# Shaping a minibinder for Cas5

The binder covers a stretch of β-strands and adjoining loops on the type I-MYXAN CRISPR-associated protein Cas5/Cmx5/DevS from Synechococcaceae, a surface that mixes hydrophobic, polar and charged side chains.

Target sequence: MIQLQIEVPIACFRQSRAREFAETYLVPPPATVYGMLLALIGEWDRYRYTGTQLALALMSQPQQSTVIRTFRRFKSKDIGDPTNARPDYQQLLTDVQILVLVKGTLADQLEQAFDHPESIVRSGGLSLGESRDLVNAVTRVKDSLHSGQWLMQDQDGILTLPYWVDHVGSQGTRWRRYSLVSQVVSPSDPPELAWTEIQTA

Starting binder, 73 residues: SERERRALAAFREAFRKALEEDGDFDEEEREFLLRSHEEVMRQAVRAYARRGRDLNRLFSAGGRAFVRLLRGR

Co-folded model of the target and the binder:
């Protein structure tokens, strides 16, 4: 098992449901984190490490803001239509710190990459949703006790997050319900429900 | 603090330059975006100052990435 911390100064983890403006989840979805981990080792085949288990914890208290991100030009045929000036909004999070635990053969590849840091892909930055190039650091961490929030599977949870995406539209996307549960985070002892398996079914 | 103020100024300048280089924004649009994102930039600088990070290095290079975030790319 490898233990990583991801630091993102400004993020938008775009909710994948169709919306008129960019709303964010509070945490990156498991599928998004999986894609970032594959990019770290230069792996393009998303299927190669199915069966990987991920556990995520939010280790900061991000601030959420809604900003106007573009100047809309008039698009209405009706000259003077007040809706022609509609703003385009985006939700942003500041100070996102994520603990990531990885089990499986992907974890072995990640350990080898961090043992040889010259082999880690650094050009173009790491992608974590729309927060591309703003990932400040991905570091191996030691066991320590910190207050945080586990992303736990929860049938009654308010977070519906993808754990699998194949980029062929929504039909290949696999979803699960989660909640964020506040407690002491020990990276060596995550709750059983904090584990998500990366699988196509 | 003075370090935070300098880092915020560097971040704002990096963002302004990246908006100019992108070329899709006129001066009025750039000024609007700088103003509307001022608080987000300030929050990020303050959070990382509390963590003892190298603020100048972190935020002075982030302008192009911030423009990409705005455009959804």
């Amino acid at each position: 098992m490898i233990q990583l911390q991801i630091e993102v100064p400004i993020a938008c983890f775009r909710q994948s449901r169709a919306r008129e403006f960019a709303e964010t989840y509070l945490v990156p979805p498991p599928a998004t984190v999986y894609g970032m981990l594959l990019a770290l080792i230069g792996e393009w085949d998303r299927y190669r490490y199915t069966g990987t288990q991920l556990a995520l914890a939010l280790m900061s208290q991000p601030q959420q803001s809604t900003v106007i991100r573009t100047f809309r030009r008039f698009k209405s045929k009706d000259i003077g239509d007040p809706t022609n000036a509609r703003p385009d909004y985006q939700q942003l999070l500041t100070d996102v710190q994520i603990l990531v635990l990885v089990k499986g053969t992907l974890a072995d590849q990640l350990e080898q990459a961090f043992d040889h840091p010259e082999s880690i892909v650094r050009s173009g930055g790491l992608s974590l949703g729309e927060s591309r190039d703003l990932v400040n650091a991905v570091t191996r961490v030691k066991d320590s006790l910190h207050s945080g929030q586990w992303l736990m599977q929860d049938q009654d949870g308010i977070l519906t997050l993808p754990y699998w995406v194949d980029h062929v539209g929504s039909q290949g996307t696999r979803w699960r319900r989660y909640s964020l549960v506040s407690q002491v985070v020990s990276p060596s002892d995550p709750p059983e429900l904090a584990w998500t398996e990366i699988q196509t079914a | 603090s003075e370090r935070e103020r300098r880092a915020l100024a560097a971040f704002r300048e990096a963002f302004r330059k990246a908006l100019e280089e992108d070329g899709d924004f006129d001066e009025e649009e750039r000024e609007f975006l700088l103003r509307s994102h001022e608080e987000v930039m300030r929050q990020a600088v303050r959070a990382y100052a509390r963590r003892g990070r190298d603020l100048n290095r972190l935020f002075s290079a982030g302008g192009r990435a911030f423009v990409r975030l705005l455009r959804g790319r």

The binder's helix 2 runs along target Phe71, Val67, Thr94 and Asp95, while helix 3 meets target Ile10, Arg69 and Asp133. Below, target residues are always marked as such; all others belong to the binder.

Nothing here is measured in a lab: every structure and outcome is a computed prediction. Each candidate is made from, and compared with, the baseline, the best design so far.

## Candidate 1

Problem: What is the expected binding outcome of A61G?

Solution: Probably unchanged binding. Neither alanine nor glycine at this helix 3 position touches the target steadily. Arg68 loses its salt bridge to target Asp133, apparently at little cost. The starting design remains the baseline.

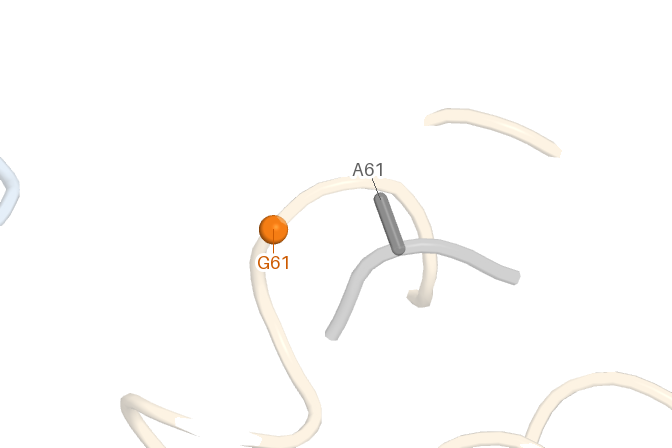
A61G, with no target residue near enough to draw; close-ups show old side chains in gray, new ones in orange and target residues in blue. Each close-up shows one of several predicted models, with close polar atoms joined by dashes; the description keeps to bonds found in a majority of the models.

## Candidate 2

Problem: Can D24F+E28D+S36E be regarded as beneficial for engaging the target?

Solution: No, it is predicted to be inconsequential. Loop position 24 and helix 2 position 28 go from marginal contact to none that lasts. Glu36 reaches further than serine, resting against target Val67 and Ile68 and hydrogen-bonding to the latter's backbone, yet the baseline stays.

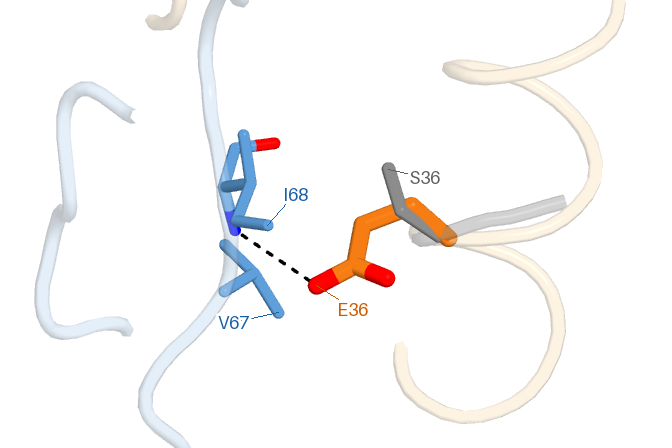
S36E beside target Val67 and Ile68.

## Candidate 3

Problem: Does Q43N help or hurt?

Solution: It helps, in the prediction. Gln43, in helix 2, hydrogen-bonds to target Thr94. Asparagine, one carbon shorter, bonds instead to target Gln63 and Ser65, and Arg50 gains a salt bridge to target Asp95. The shorter amide seems to suit this polar patch. Q43N enters the baseline.

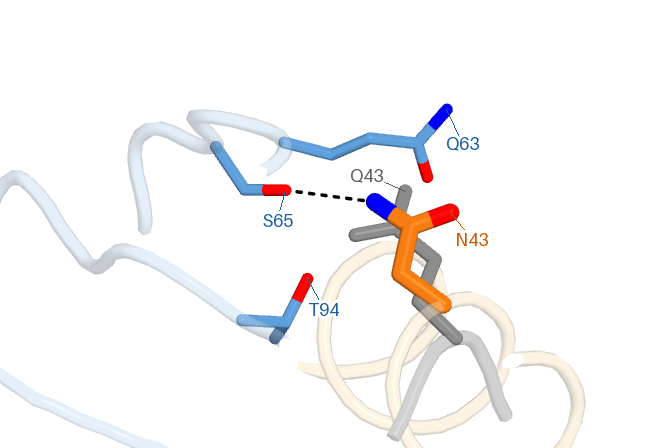
Q43N with target Gln63, Ser65 and Thr94.

## Candidate 4

Problem: Does L58I give better affinity than the baseline has?

Solution: No, poorer predicted affinity. Leu58, in helix 3, grazes target Pro9 and Ile10, whereas isoleucine leans on target Asn136. The binder shifts, losing the Asn43 bond to target Ser65 and the Arg50 salt bridge. Branching near the backbone may disturb how the helices sit. The swap is dropped.

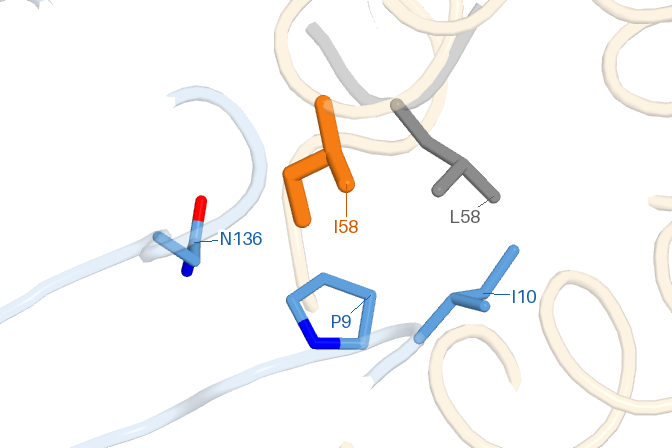
L58I with target Pro9, Ile10 and Asn136.

## Candidate 5

Problem: Would E29L+H37D+A47M tighten or loosen the grip on the target?

Solution: Loosen it greatly, as modelled. In the baseline's helix 2, Glu29 is peripheral, His37 lies against target Val67 and Ala47 against target Asp95. The candidate cannot be placed reliably, so its contacts are unknown. A charge beside hydrophobic valine is one suspect. The baseline stands.

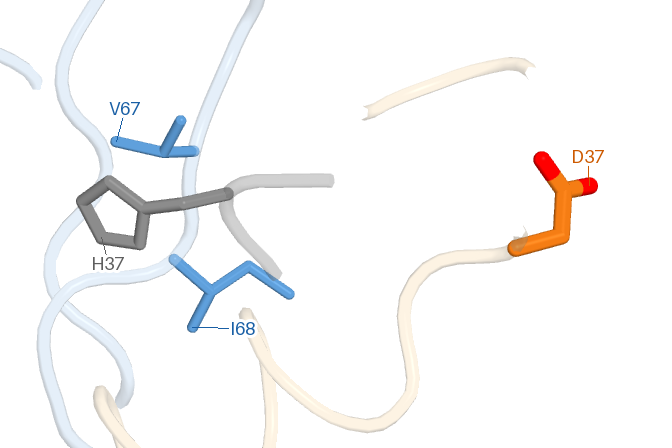
H37D laid onto the earlier design's pose, near target Val67 and Ile68.

## Candidate 6

Problem: What is the expected binding outcome of N43T+R53L?

Solution: Probably diminished binding. Thr43 still touches target Gln63 but makes neither of asparagine's hydrogen bonds. In the loop after helix 2, uncharged Leu53 cannot keep arginine's salt bridge to target Glu7. The binder moves and Arg50 also loses its bridge. Either swap could be responsible, and neither is kept.

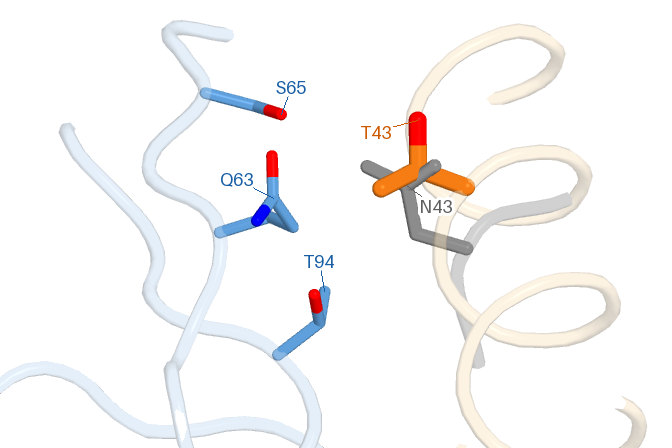
N43T with target Gln63, Ser65 and Thr94.

## Candidate 7

Problem: Can V40H+A44F+F66L be regarded as beneficial?

Solution: No, it is predicted to be very detrimental. His40 and Phe44 touch more of the target than their small predecessors, both meeting target Ile10, while Leu66 gives up phenylalanine's contact there. The binder shifts, and Ser36, Asn43 and Arg50 lose polar links. The added bulk may wedge helix 2 out of place. The baseline stays.

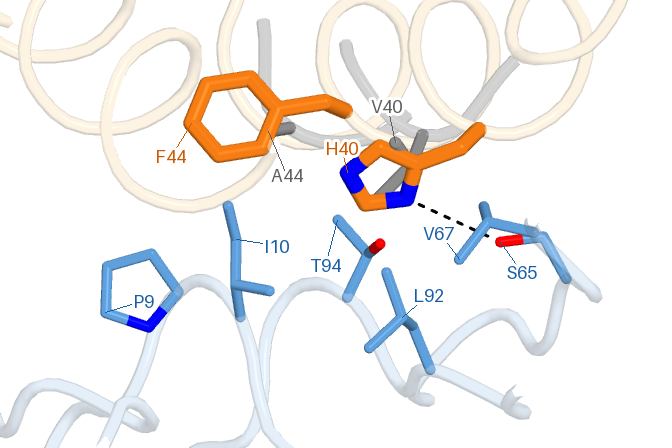
V40H+A44F among target Pro9, Ile10, Ser65, Val67, Leu92 and Thr94.

## Candidate 8

Problem: Does R51M+R68F+L69I help or hurt?

Solution: It hurts badly, by prediction. No dependable placement emerges. In the baseline, Arg68 and Leu69 in helix 3 only brush the target, but Arg51 in helix 2 forms a salt bridge with target Asp95, which methionine cannot do. That is a plausible cause, though not an isolated one. The set is discarded.

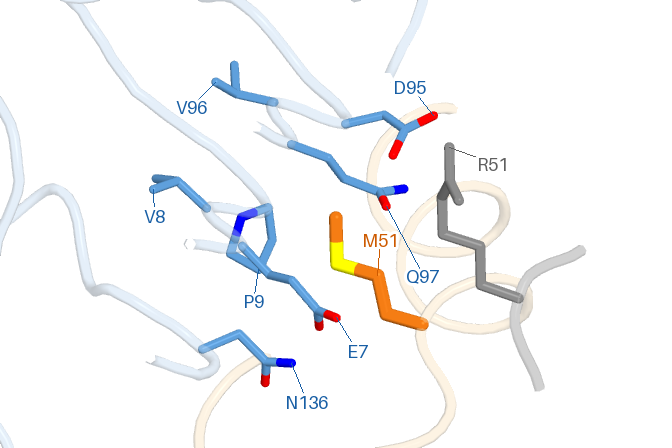
R51M near target Glu7, Pro9, Asp95 and Gln97.

## Candidate 9

Problem: Does E29Y+L33D+R73Y give better affinity than the baseline has?

Solution: No, far poorer predicted affinity. Tyr29 gains contact with target Phe71 and Pro87, and terminal position 73 stays marginal. Position 33 moves from target Arg69 to target Ile68, a hydrophobic neighbour likely ill-suited to aspartate. The binder repositions, breaking hydrogen bonds from Ser36 and Asn43. Nothing carries forward.

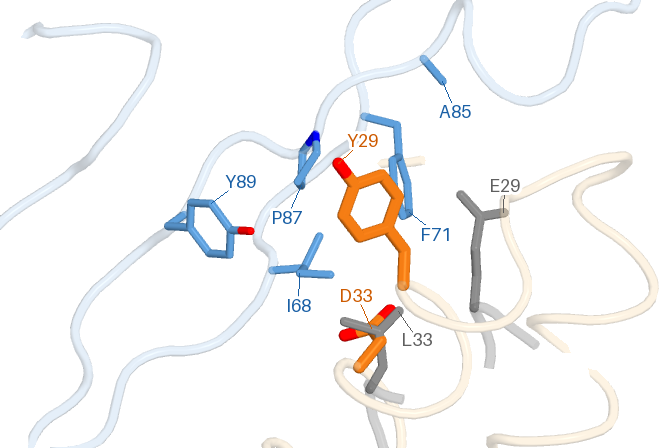
E29Y+L33D near target Ile68, Phe71, Pro87 and Tyr89, with the old binder laid onto the new pose.

## Candidate 10

Problem: Would E39N+A47E+L58I tighten or loosen the grip?

Solution: It is expected to loosen it sharply. Asn39 loses glutamate's contact with target Ser65, and Ile58, unfavorable alone, again meets target Asn136. Glu47 puts a negative charge beside target Asp95, and the Arg50 bridge disappears. Repulsion probably adds to the damage. The baseline holds.

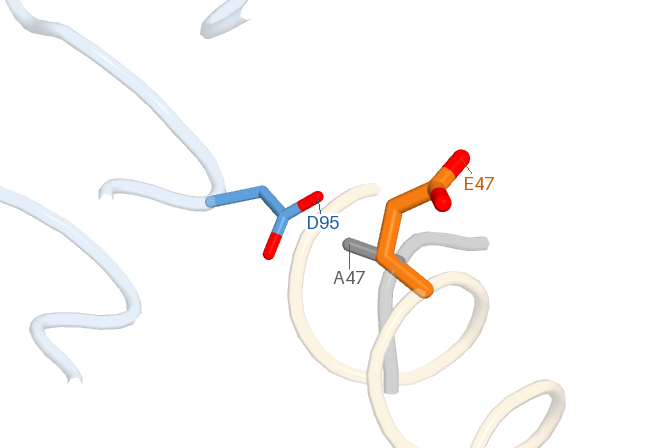
A47E beside target Asp95.

## Candidate 11

Problem: What is the expected binding outcome of E39Q+A47K+A61L?

Solution: Probably diminished binding. Gln39 lets go of target Ser65, and position 61 trades target Leu134 for target Asn136. Lys47 touches target Asp95 but hydrogen-bonds to the backbone of target Gln61 rather than pairing charges. The binder shifts and loses the Arg50 bridge, so an opposite charge is no guarantee. These swaps are dropped.

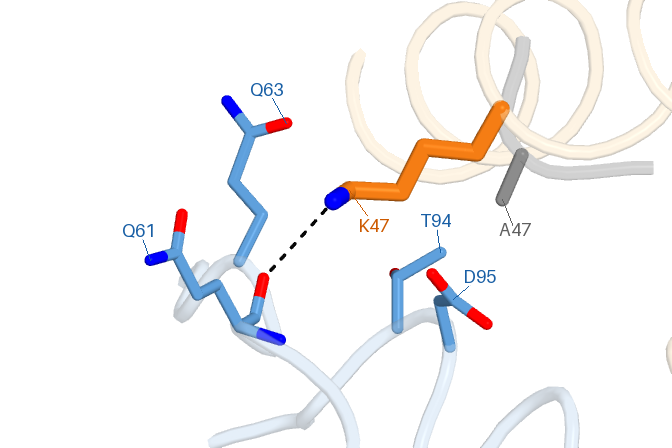
A47K with target Gln61, Gln63, Thr94 and Asp95.

## Candidate 12

Problem: Can F32L+H37F be regarded as beneficial?

Solution: Yes, it is predicted to be beneficial. In helix 2, Leu32 keeps phenylalanine's contact with target Phe71 but releases target Ile68. Phe37 covers target Val67 as histidine does, with a nonpolar ring that plausibly suits it better. Val40 gains contact with target Ile10, and Glu39 replaces Asn43 in bonding to target Ser65. The pair shares the credit and joins the baseline.

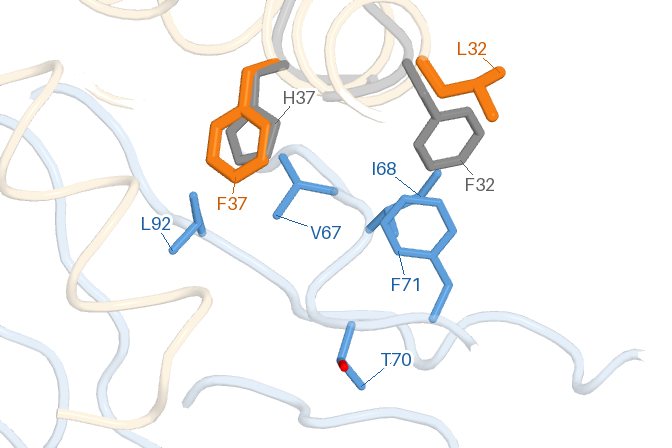
F32L+H37F with target Val67, Ile68, Thr70, Phe71 and Leu92.

## Candidate 13

Problem: Does L33Y help or hurt?

Solution: Neither, in the prediction. Leu33 rests against target Ile68 and Phe71. Tyrosine keeps the first contact and hydrogen-bonds to the backbone of the second, but Glu29 and Ser36 lose nearby contacts. Gains and losses may cancel, and the baseline is unchanged.

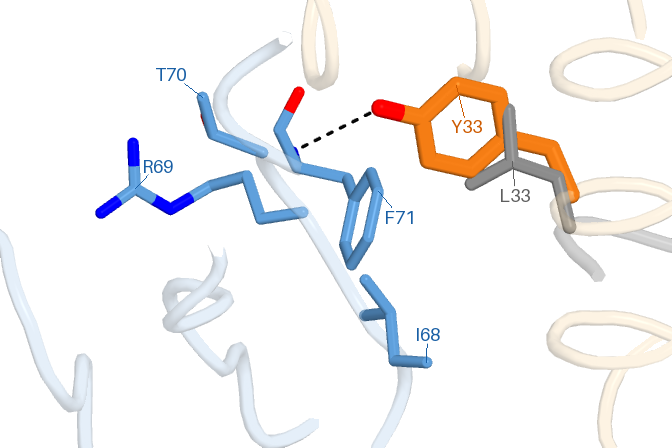
L33Y with target Ile68, Arg69, Thr70 and Phe71.

## Candidate 14

Problem: Does Y48W give better affinity than the baseline has?

Solution: No, poorer predicted affinity. Both rings, late in helix 2, lie against target Pro9, and tryptophan also reaches target Asn136. The contacts do not explain the decline. Tyr48 stays.

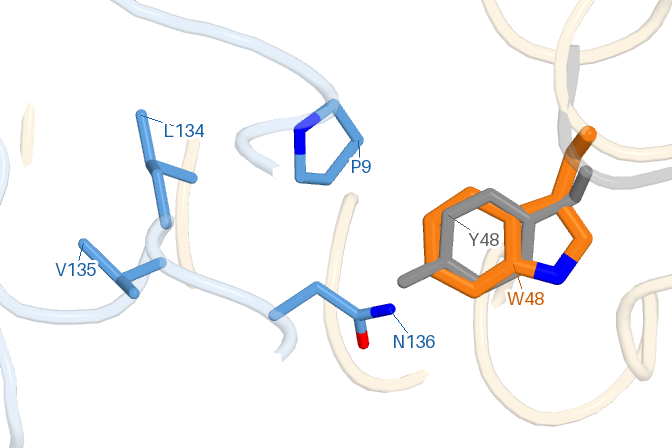
Y48W with target Pro9, Leu134, Val135 and Asn136.

## Candidate 15

Problem: Would R51K+L70Y tighten or loosen the grip?

Solution: Loosen it, as modelled. Lys51 keeps the salt bridge to target Asp95 but loses arginine's contact with target Gln97. In helix 3, Leu70 sits against target Arg69, whereas the larger tyrosine only skims that area. The binder shifts and the Arg50 bridge goes, suggesting that shape matters alongside charge. Neither swap is kept.

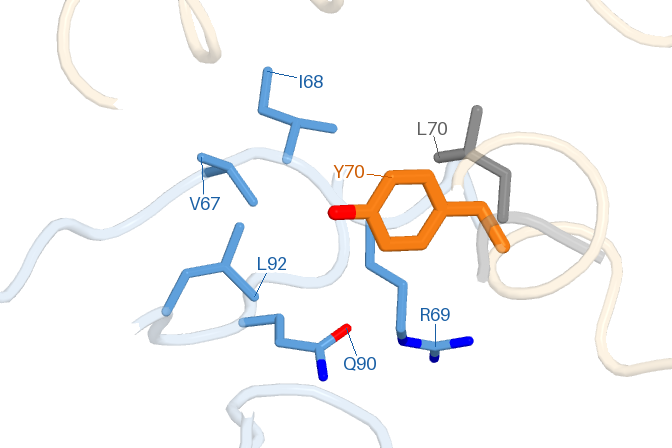
L70Y near target Val67, Ile68, Arg69, Gln90 and Leu92.

## Candidate 16

Problem: What is the expected binding outcome of L33Y+A49I+A65Y?

Solution: Probably improved binding. Tyr33 again bonds to the backbone of target Phe71, and position 49 has no steady contact before or after. In helix 3, Ala65 touches only target Leu134, while tyrosine spans target Ile10, Arg132 and Asp133, hydrogen-bonding to the last. Since L33Y alone is neutral, Tyr65 is the likeliest contributor, though it is untested singly. All three enter the baseline.

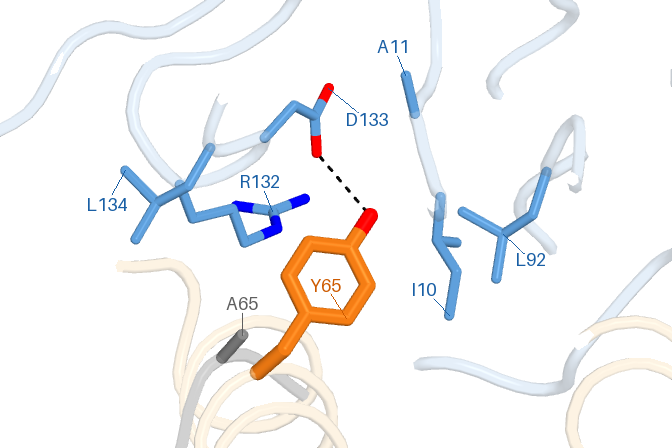
A65Y with target Ile10, Leu92, Arg132 and Asp133.

## Candidate 17

Problem: Can Y33W be regarded as beneficial?

Solution: No, it is predicted to be strongly detrimental. Tryptophan spreads over target Ile68 through Phe71 but loses tyrosine's backbone hydrogen bond, and Tyr65 loses its bond to target Asp133. Leucine manages at position 33 without a hydrogen bond, so excess bulk seems the likelier cause. Tyr33 stays.

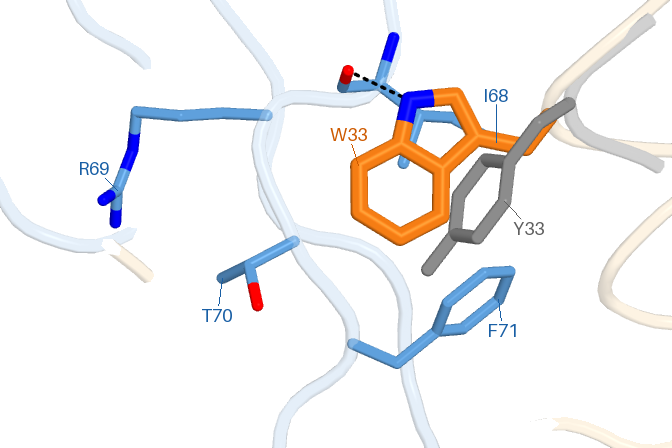
Y33W with target Ile68, Arg69, Thr70 and Phe71.

## Candidate 18

Problem: Does D26F+R73Q help or hurt?

Solution: Neither, by prediction. Phe26 gives a loop position with no steady partner a contact with target Ile79. Gln73 keeps arginine's hydrogen bond to target Arg132, presumably because the bond uses the backbone. The baseline is retained.

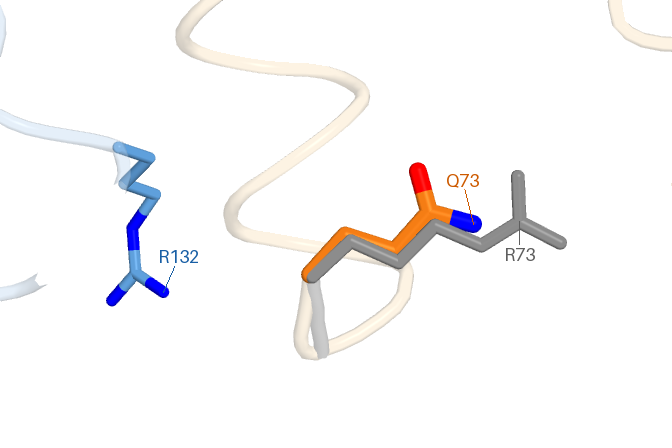
R73Q beside target Arg132.

## What this target wants

The best design is candidate 16, carrying F32L+L33Y+H37F+Q43N+A49I+A65Y. Its modelled interface is confident, and its predicted binding is far better than the start's.

Final binder: SERERRALAAFREAFRKALEEDGDFDEEERELYLRSFEEVMRNAVRAYIRRGRDLNRLFSAGGRYFVRLLRGR

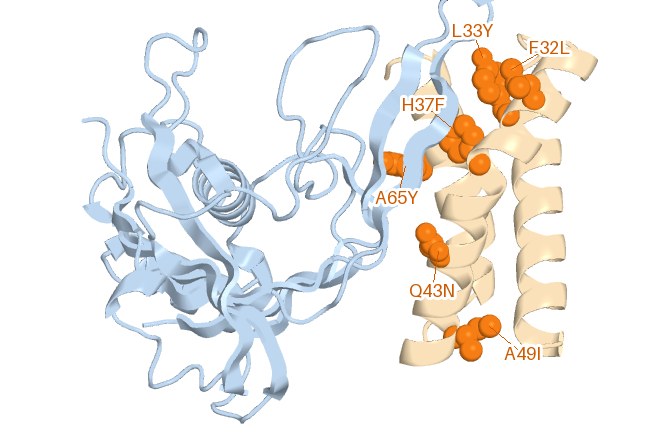
The final complex, with the target in pale blue, the binder in pale orange and side chains that differ from the start as orange spheres.

Along helix 2, the predictions favor hydrophobic cover for target Val67, Ile68 and Phe71: leucine at 32, tyrosine or leucine at 33 and phenylalanine at 37. They favor compact residues at 40, 44 and 47, asparagine at 43 beside target Gln63 and Thr94, and tyrosine at 48 against target Pro9.

The favored designs meet target Asp95 with Arg50 and Arg51, and target Glu7 with Arg53. Every candidate seen to lose the Arg50 bridge fares worse. On helix 3, Tyr65 and Phe66 cover target Ile10, with the tyrosine's hydroxyl suited to target Asp133, while Leu69 and Leu70 lie against target Arg69.

The predictions disfavor tryptophan at 33 or 48 and isoleucine at 58. Less certainly, because these swaps come in groups, they argue against acids at 33, 37 or 47, rings at 40 and 44, and removing the arginines at 51 and 53. Extra contact alone is a poor guide, especially when it displaces the binder.